# Fitting a nanobody to a helix-turn-helix protein

How can a binder cover oily side chains without stranding the charged groups beside them? That is the problem posed by this site on a helix-turn-helix domain-containing protein from Neisseriaceae, where helices and loops mix hydrophobic, acidic and basic residues. All structures and binding outcomes here come from computer prediction, not measurement.

Target sequence: MQLNDKVRALRKFHDFSQEEMAAKLGMSTYGYAKIERGIRRLDIPKLNEIAAIFEMDLVELLNFDVEKTMNLIHENKQSIIYHYQINKDSSQNTYIGASELEHEIEKLQLTIAHLNEKLTEKEQQIQQITAQKDREIALLQDLVHTLKQR

Starting nanobody: EVQLLESGGGLVQAGDSLRLSCAASGRTGGIFRNGWFRQAPGKEREFVAAISIVSDTTYYADSVKGRFTISRDNAKNTVYLQMNSLKPEDTAIYYCAASNSIGGLRYRDLDGYDYWGQGTQVTVSS

Numbering is sequential along each chain, without an antibody scheme. Initially, the binder's CDR1 loop lays F32 against target T69, L72 and I73, CDR2 reaches target D57, E60 and K68, and CDR3 forms backbone hydrogen bonds with target E55. Every substitution is in the binder, and each mutant is compared with the parent sequence, the best design so far.

## 1. G30F+S101Y+L105R

Binder G30 has no steady contact, S101 grazes target E55, and L105 lies against target E55 and M56. Suppose these substitutions were introduced. What would happen to binding?

Result: It would probably weaken greatly. No reliable pose emerges, so the contacts cannot identify a cause.

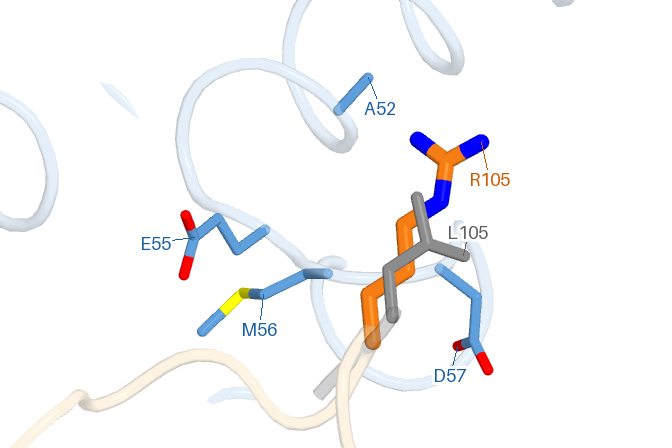
L105R near target E55, M56 and D57, with the old side chain gray, the new one orange and target residues blue. Only one of the repeated predictions is pictured each time, with dashes for its possible hydrogen bonds; the discussion ignores those that don't recur across predictions.

## 2. G30F+S55L+I102V

Binder G30 lacks a steady partner, S55 rests on target E60 and N63, and I102 on target F13 and F64. What is the verdict on these substitutions?

Result: Predicted to be beneficial, making this the parent sequence. In a shifted pose, F30 covers target L72, I73 and N76, L55 keeps target E60, and V102 nestles among target L10, H14 and F64, with a backbone hydrogen bond to H14. Binder R33 gains a salt bridge to target E55. The new hydrophobic packing may outweigh lost CDR2 backbone bonds, though no substitution earns individual credit.

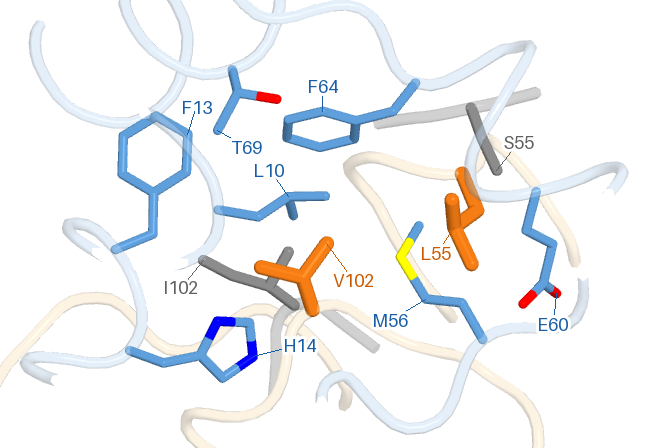
I102V and S55L with target L10, H14, E60 and F64.

## 3. V54A

Binder V54, in CDR2, leans on target F64 and T69. Which label fits V54A: beneficial, detrimental or neutral?

Result: Beneficial, by prediction, and it is carried forward. A54 keeps only target T69, and binder L55 leaves target E60. However, binder D56 regains a salt bridge with target K68, and F30 reaches target S79. The smaller side chain probably lets the loops settle more comfortably.

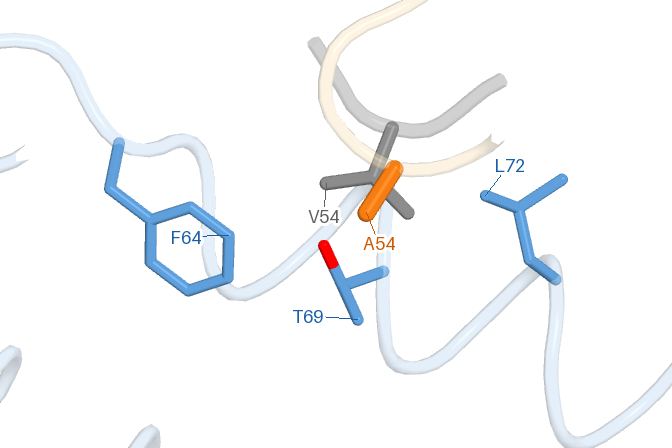
V54A beside target F64, T69 and L72.

## 4. R27H+S101Y+L105R

Binder R27 has no steady contact, S101 hydrogen-bonds to target E55, and L105 runs along target E55, M56 and D57. How does this mutant stack up against the parent sequence?

Result: Roughly level in predicted binding, so the parent stays. H27 grazes target I80, R105 preserves leucine's contacts, and Y101 spreads across target H14, F16, F54 and E55. Losing the salt bridge to target K68 may offset that added packing. S101Y and L105R, both present in mutant 1, appear tolerable in this background.

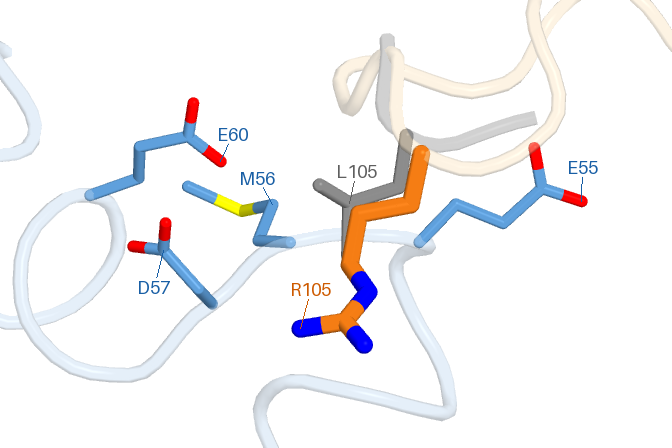
L105R alongside target E55, M56, D57 and E60.

## 5. G29D+A54V+G104T

Binder G29 brushes target S79 and Y82, A54 touches target T69, and G104 bonds to the backbone of target E55. Do these substitutions improve complementarity?

Result: No, predicted binding worsens sharply. D29 meets target K77 and I80, V54 recovers target F64, and T104 hydrogen-bonds to target E60. But the pose moves, pulling binder F30 off target L72, N76 and S79. Restored bulk at 54 is a suspect, given mutant 3, although the other substitutions may contribute.

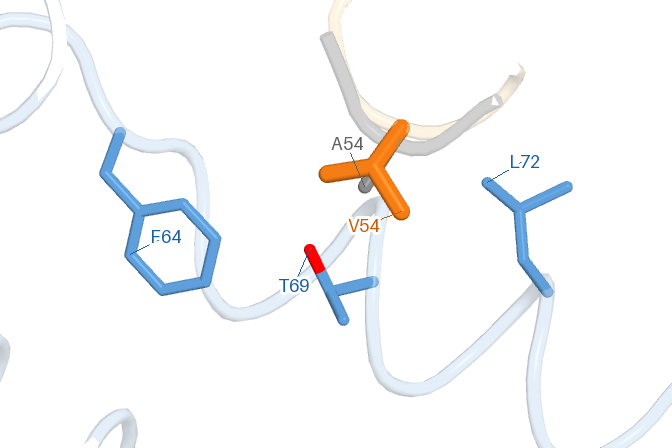
A54V facing target F64, T69 and L72.

## 6. D56L+V102N+G112H

Binder D56 pairs with target K68, V102 sits among target L10, H14 and F64, and G112 skims target E55. Do these substitutions push affinity up or down?

Result: Far down, according to the model, which finds no dependable pose. Putting a polar amide into the largely oily pocket around 102 is one plausible cost.

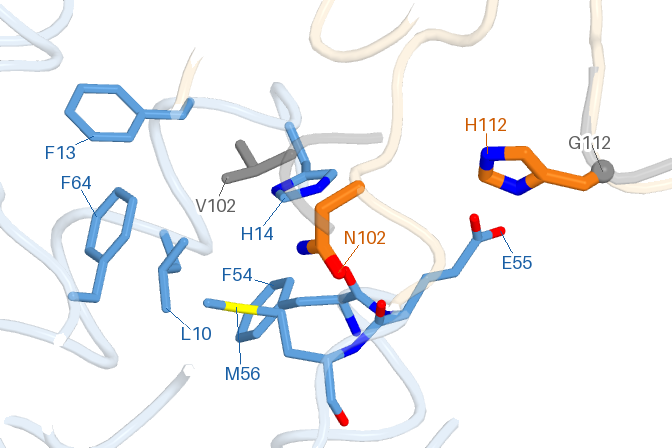
V102N and G112H overlaid on the parent pose, with target L10, H14, E55 and F64.

## 7. G29Y+F32V+I53D

Binder G29 brushes target S79 and Y82, F32 covers target F13, T69 and I73, and I53 touches target L72. What would these substitutions do to binding?

Result: It would likely fall steeply, and no convincing complex forms. Shrinking an aromatic ring and placing a charge beside a leucine could both undermine hydrophobic packing.

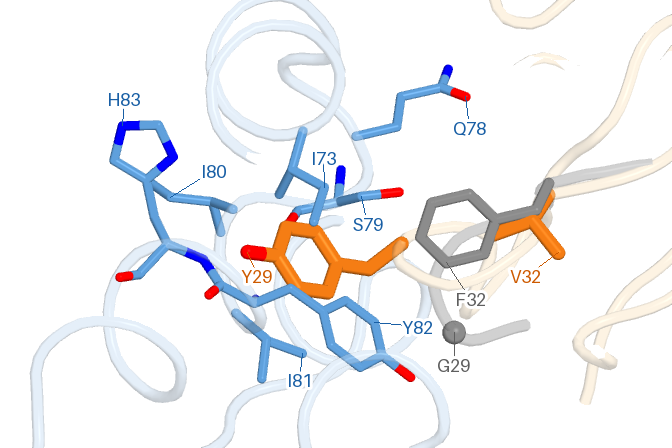
F32V and G29Y overlaid on the parent pose, with target I73, S79 and Y82.

## 8. G29D+N100Q+R106Y

Binder G29 lightly touches target S79 and Y82, N100 grazes target H14, and R106 rests on target E55. What is the verdict here?

Result: Strongly detrimental in the prediction, with no trustworthy pose. The modest original contacts do not explain this. G29D also appears in mutant 5, so glycine's flexibility may matter.

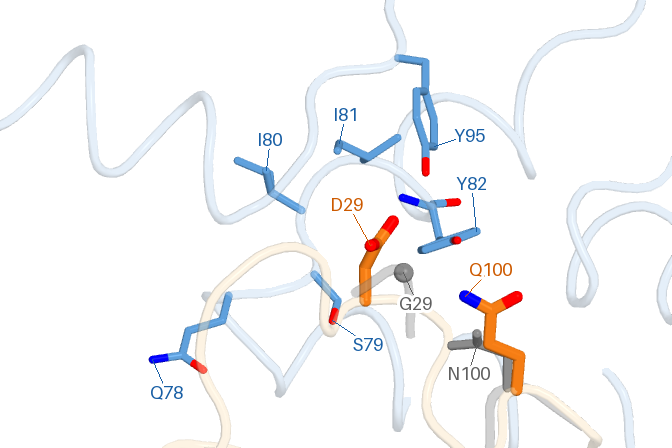
G29D and N100Q overlaid on the parent pose, with target S79, I80 and Y82.

## 9. I53L+S101G+R106I

Binder I53 touches target L72, while S101 and R106 both contact target E55, the serine through a hydrogen bond. Is this mutant beneficial, detrimental or neutral?

Result: Predicted to be highly detrimental. The pose shifts, and although L53 and I106 keep their partners, G101 merely grazes target H14. Removing both a hydrogen bond and a positive charge near target E55 may be responsible.

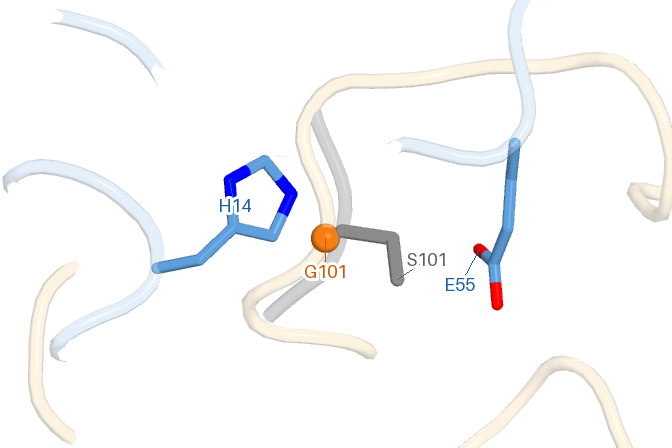
S101G next to target H14 and E55.

## 10. I53L+S101T+D109E

Again binder I53 touches target L72 and S101 bonds to target E55, while D109 has no steady contact. How does this mutant compare with the parent sequence?

Result: About even in modelled binding, and it is not adopted. L53 keeps target L72, E109 finds no lasting partner, and T101 trades the hydrogen bond for packing against target H14, F54 and E55. Since I53L is tolerated here, mutant 9's decline more likely involves 101 or 106.

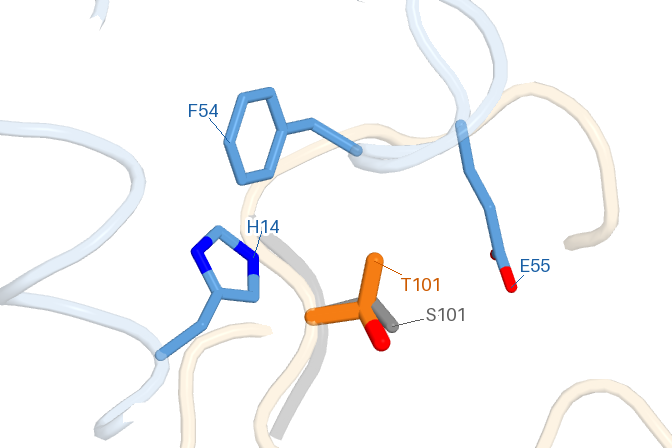
S101T against target H14, F54 and E55.

## 11. D56W+N100R+S101Y

Binder D56 forms a salt bridge with target K68, N100 grazes target H14, and S101 bonds to target E55. Do these substitutions improve the fit?

Result: Yes, predicted binding improves, and this becomes the parent sequence. W56 lies on target K68 and L72, R100 on target F16, and Y101 across target H14, F16, F54 and E55. Binder V102 also reaches target M56. Broad packing, including against lysine's hydrocarbon stem, seems to repay the lost polar bonds. Y101 makes the same contacts in the neutral mutant 4, so it cannot claim the gain alone.

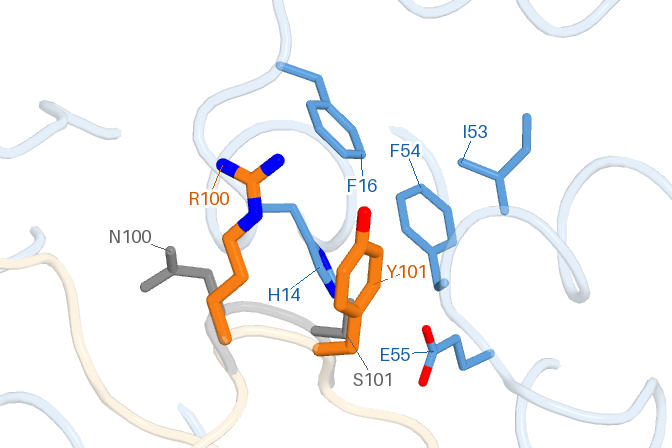
S101Y and N100R with target H14, F16, F54 and E55.

## 12. F30K+F32I+L55E

Binder F30 covers target L72, I73, N76 and Y82, F32 covers target F13, T69 and I73, and L55 touches target E60. Which way does affinity move?

Result: Steeply down in the prediction, with no credible pose. Both CDR1 phenylalanines disappear from a hydrophobic surface, and the new glutamate may repel target E60.

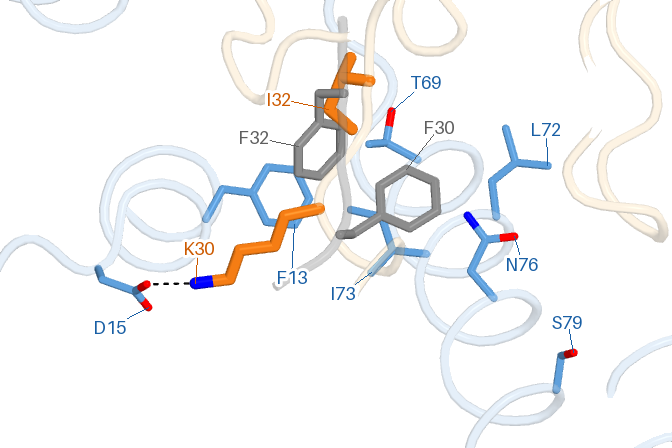
F30K and F32I near target F13, T69, L72 and I73.

## 13. T28R+F32L+Y101S

Binder T28 has no steady contact, F32 rests on target F13, T69 and I73, and Y101 spans target H14, F16, F54 and E55. Suppose all three change. What happens to binding?

Result: It would probably weaken drastically, and the model settles on no reliable arrangement. Earlier parents manage with S101, which casts suspicion on F32L, though the substitutions are not tested separately.

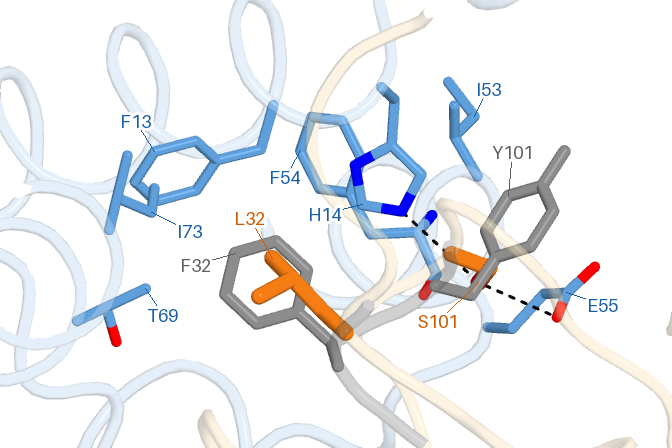
Y101S and F32L with target F13, H14, F54 and I73.

## 14. W56I+Y101K+G104H

Binder W56 covers target K68 and L72, Y101 spans target H14, F16, F54 and E55, and G104 bonds to the backbone of target E55. What is the verdict?

Result: Severely detrimental, as computed. K101 gains a salt bridge to target E55, H104 hydrogen-bonds to target E60, and binder R100 pairs with target D15. Yet I56 misses target L72, and both 100 and 101 lose target F16. Exposed polar bonds, which compete with water, may be poor compensation for aromatic packing.

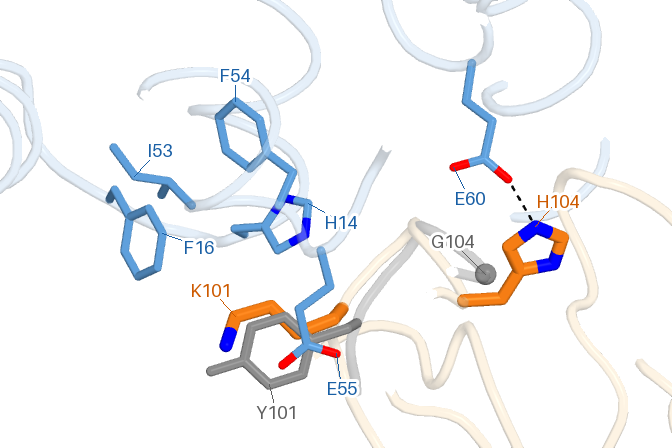
Y101K and G104H with target F16, E55 and E60.

## 15. V102S

Binder V102 sits among target L10, H14, M56 and F64, its backbone bonded to H14. Would you label V102S beneficial, detrimental or neutral?

Result: Detrimental, by prediction. S102 keeps the backbone bond and adds a hydrogen bond to target H14, but loses the packing. This lone substitution suggests that filling the pocket is worth more than the extra bond.

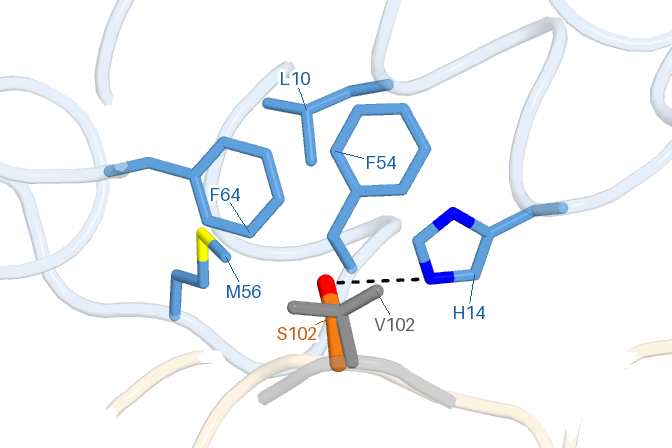
V102S among target L10, H14, M56 and F64.

## 16. F30S+A54W+G104N

Binder F30 covers target L72, I73, N76 and Y82, A54 barely reaches target F64, T69 and L72, and G104 bonds to target E55. How does this mutant fare against the parent sequence?

Result: Far behind in predicted binding. S30 has no steady contact, W54 presses on target F64 and T69, and N104 adds bonds to target E60. The pose shifts, and binder W56 leaves target K68. Tryptophan at 54 may wedge CDR2 outward just as CDR1 loses an anchor.

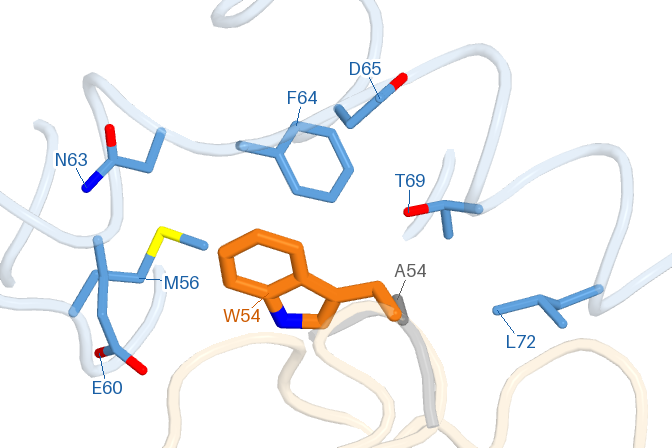
A54W near target F64, T69 and L72, with the old binder overlaid on the new pose.

## 17. G29P+V102L+R106S

Binder G29 grazes target Y82, V102 occupies the pocket at target L10, H14, M56 and F64, and R106 forms a salt bridge with target E55. Does complementarity improve?

Result: No, binding is expected to worsen. P29 has no steady contact, S106 loses the salt bridge, and L102 packs only against target M56 and F64. Leucine's shape may suit the pocket less well than valine's, but the lost charge could matter too.

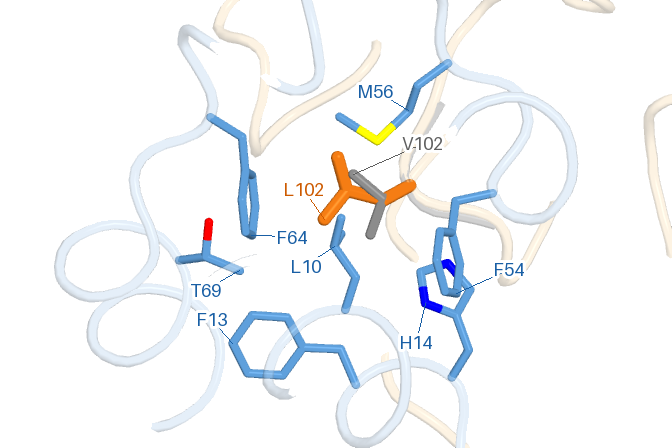
V102L among target L10, H14, M56 and F64.

## 18. R27H

Binder R27, in CDR1, now forms a salt bridge with target E102. Does R27H push affinity up or down?

Result: Neither direction, the prediction suggests, so the parent stays. H27 has no steady contact, implying that this bridge contributes little.

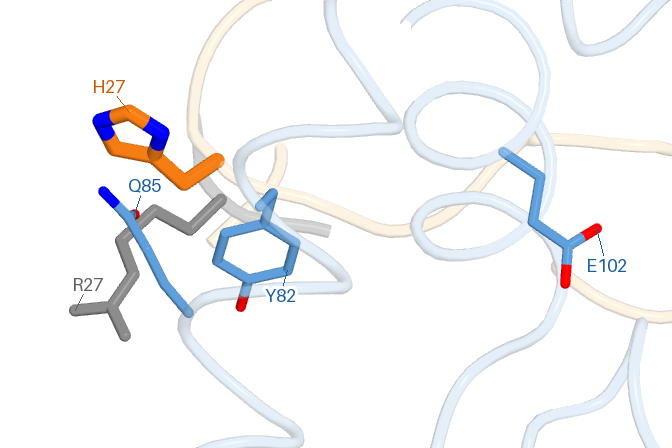
R27H near target Y82, Q85 and E102.

## What this target wants

The best design is mutant 11, which carries G30F+V54A+S55L+D56W+N100R+S101Y+I102V. It is predicted to bind far better than the starting nanobody, with a confidently modelled interface.

Final sequence: EVQLLESGGGLVQAGDSLRLSCAASGRTGFIFRNGWFRQAPGKEREFVAAISIALWTTYYADSVKGRFTISRDNAKNTVYLQMNSLKPEDTAIYYCAASRYVGGLRYRDLDGYDYWGQGTQVTVSS

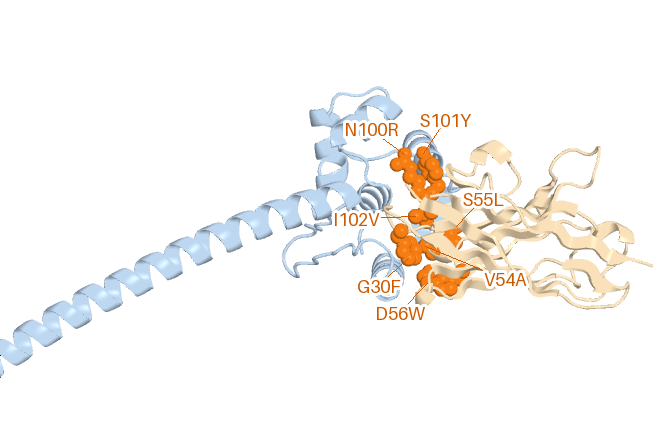
The final complex, with the target pale blue, the binder pale orange and side chains that differ from the start as orange spheres.

The predictions favor aromatic cover for the target's hydrophobic patches: binder F30 and F32 over target F13, L72 and I73, W56 over target K68 and L72, and Y101 over target H14, F16 and F54. That evidence comes from combined substitutions. Single substitutions argue more directly for a small side chain at binder 54 and a nonpolar one at 102, where valine suits the pocket formed by target L10, H14, M56 and F64.

The favored design also pairs the backbone of binder residues 103 to 105 with target F54 and E55, and flanks that glutamate with binder R33 and R106. Binder positions 27, 53, 105 and 109 appear to tolerate some variation.

The predictions discourage bulk at binder 54, loss of the CDR1 phenylalanines, and trading hydrophobic packing for extra polar bonds. Replacing binder G29, G104 or R106 also looks risky, although each is changed only alongside other positions.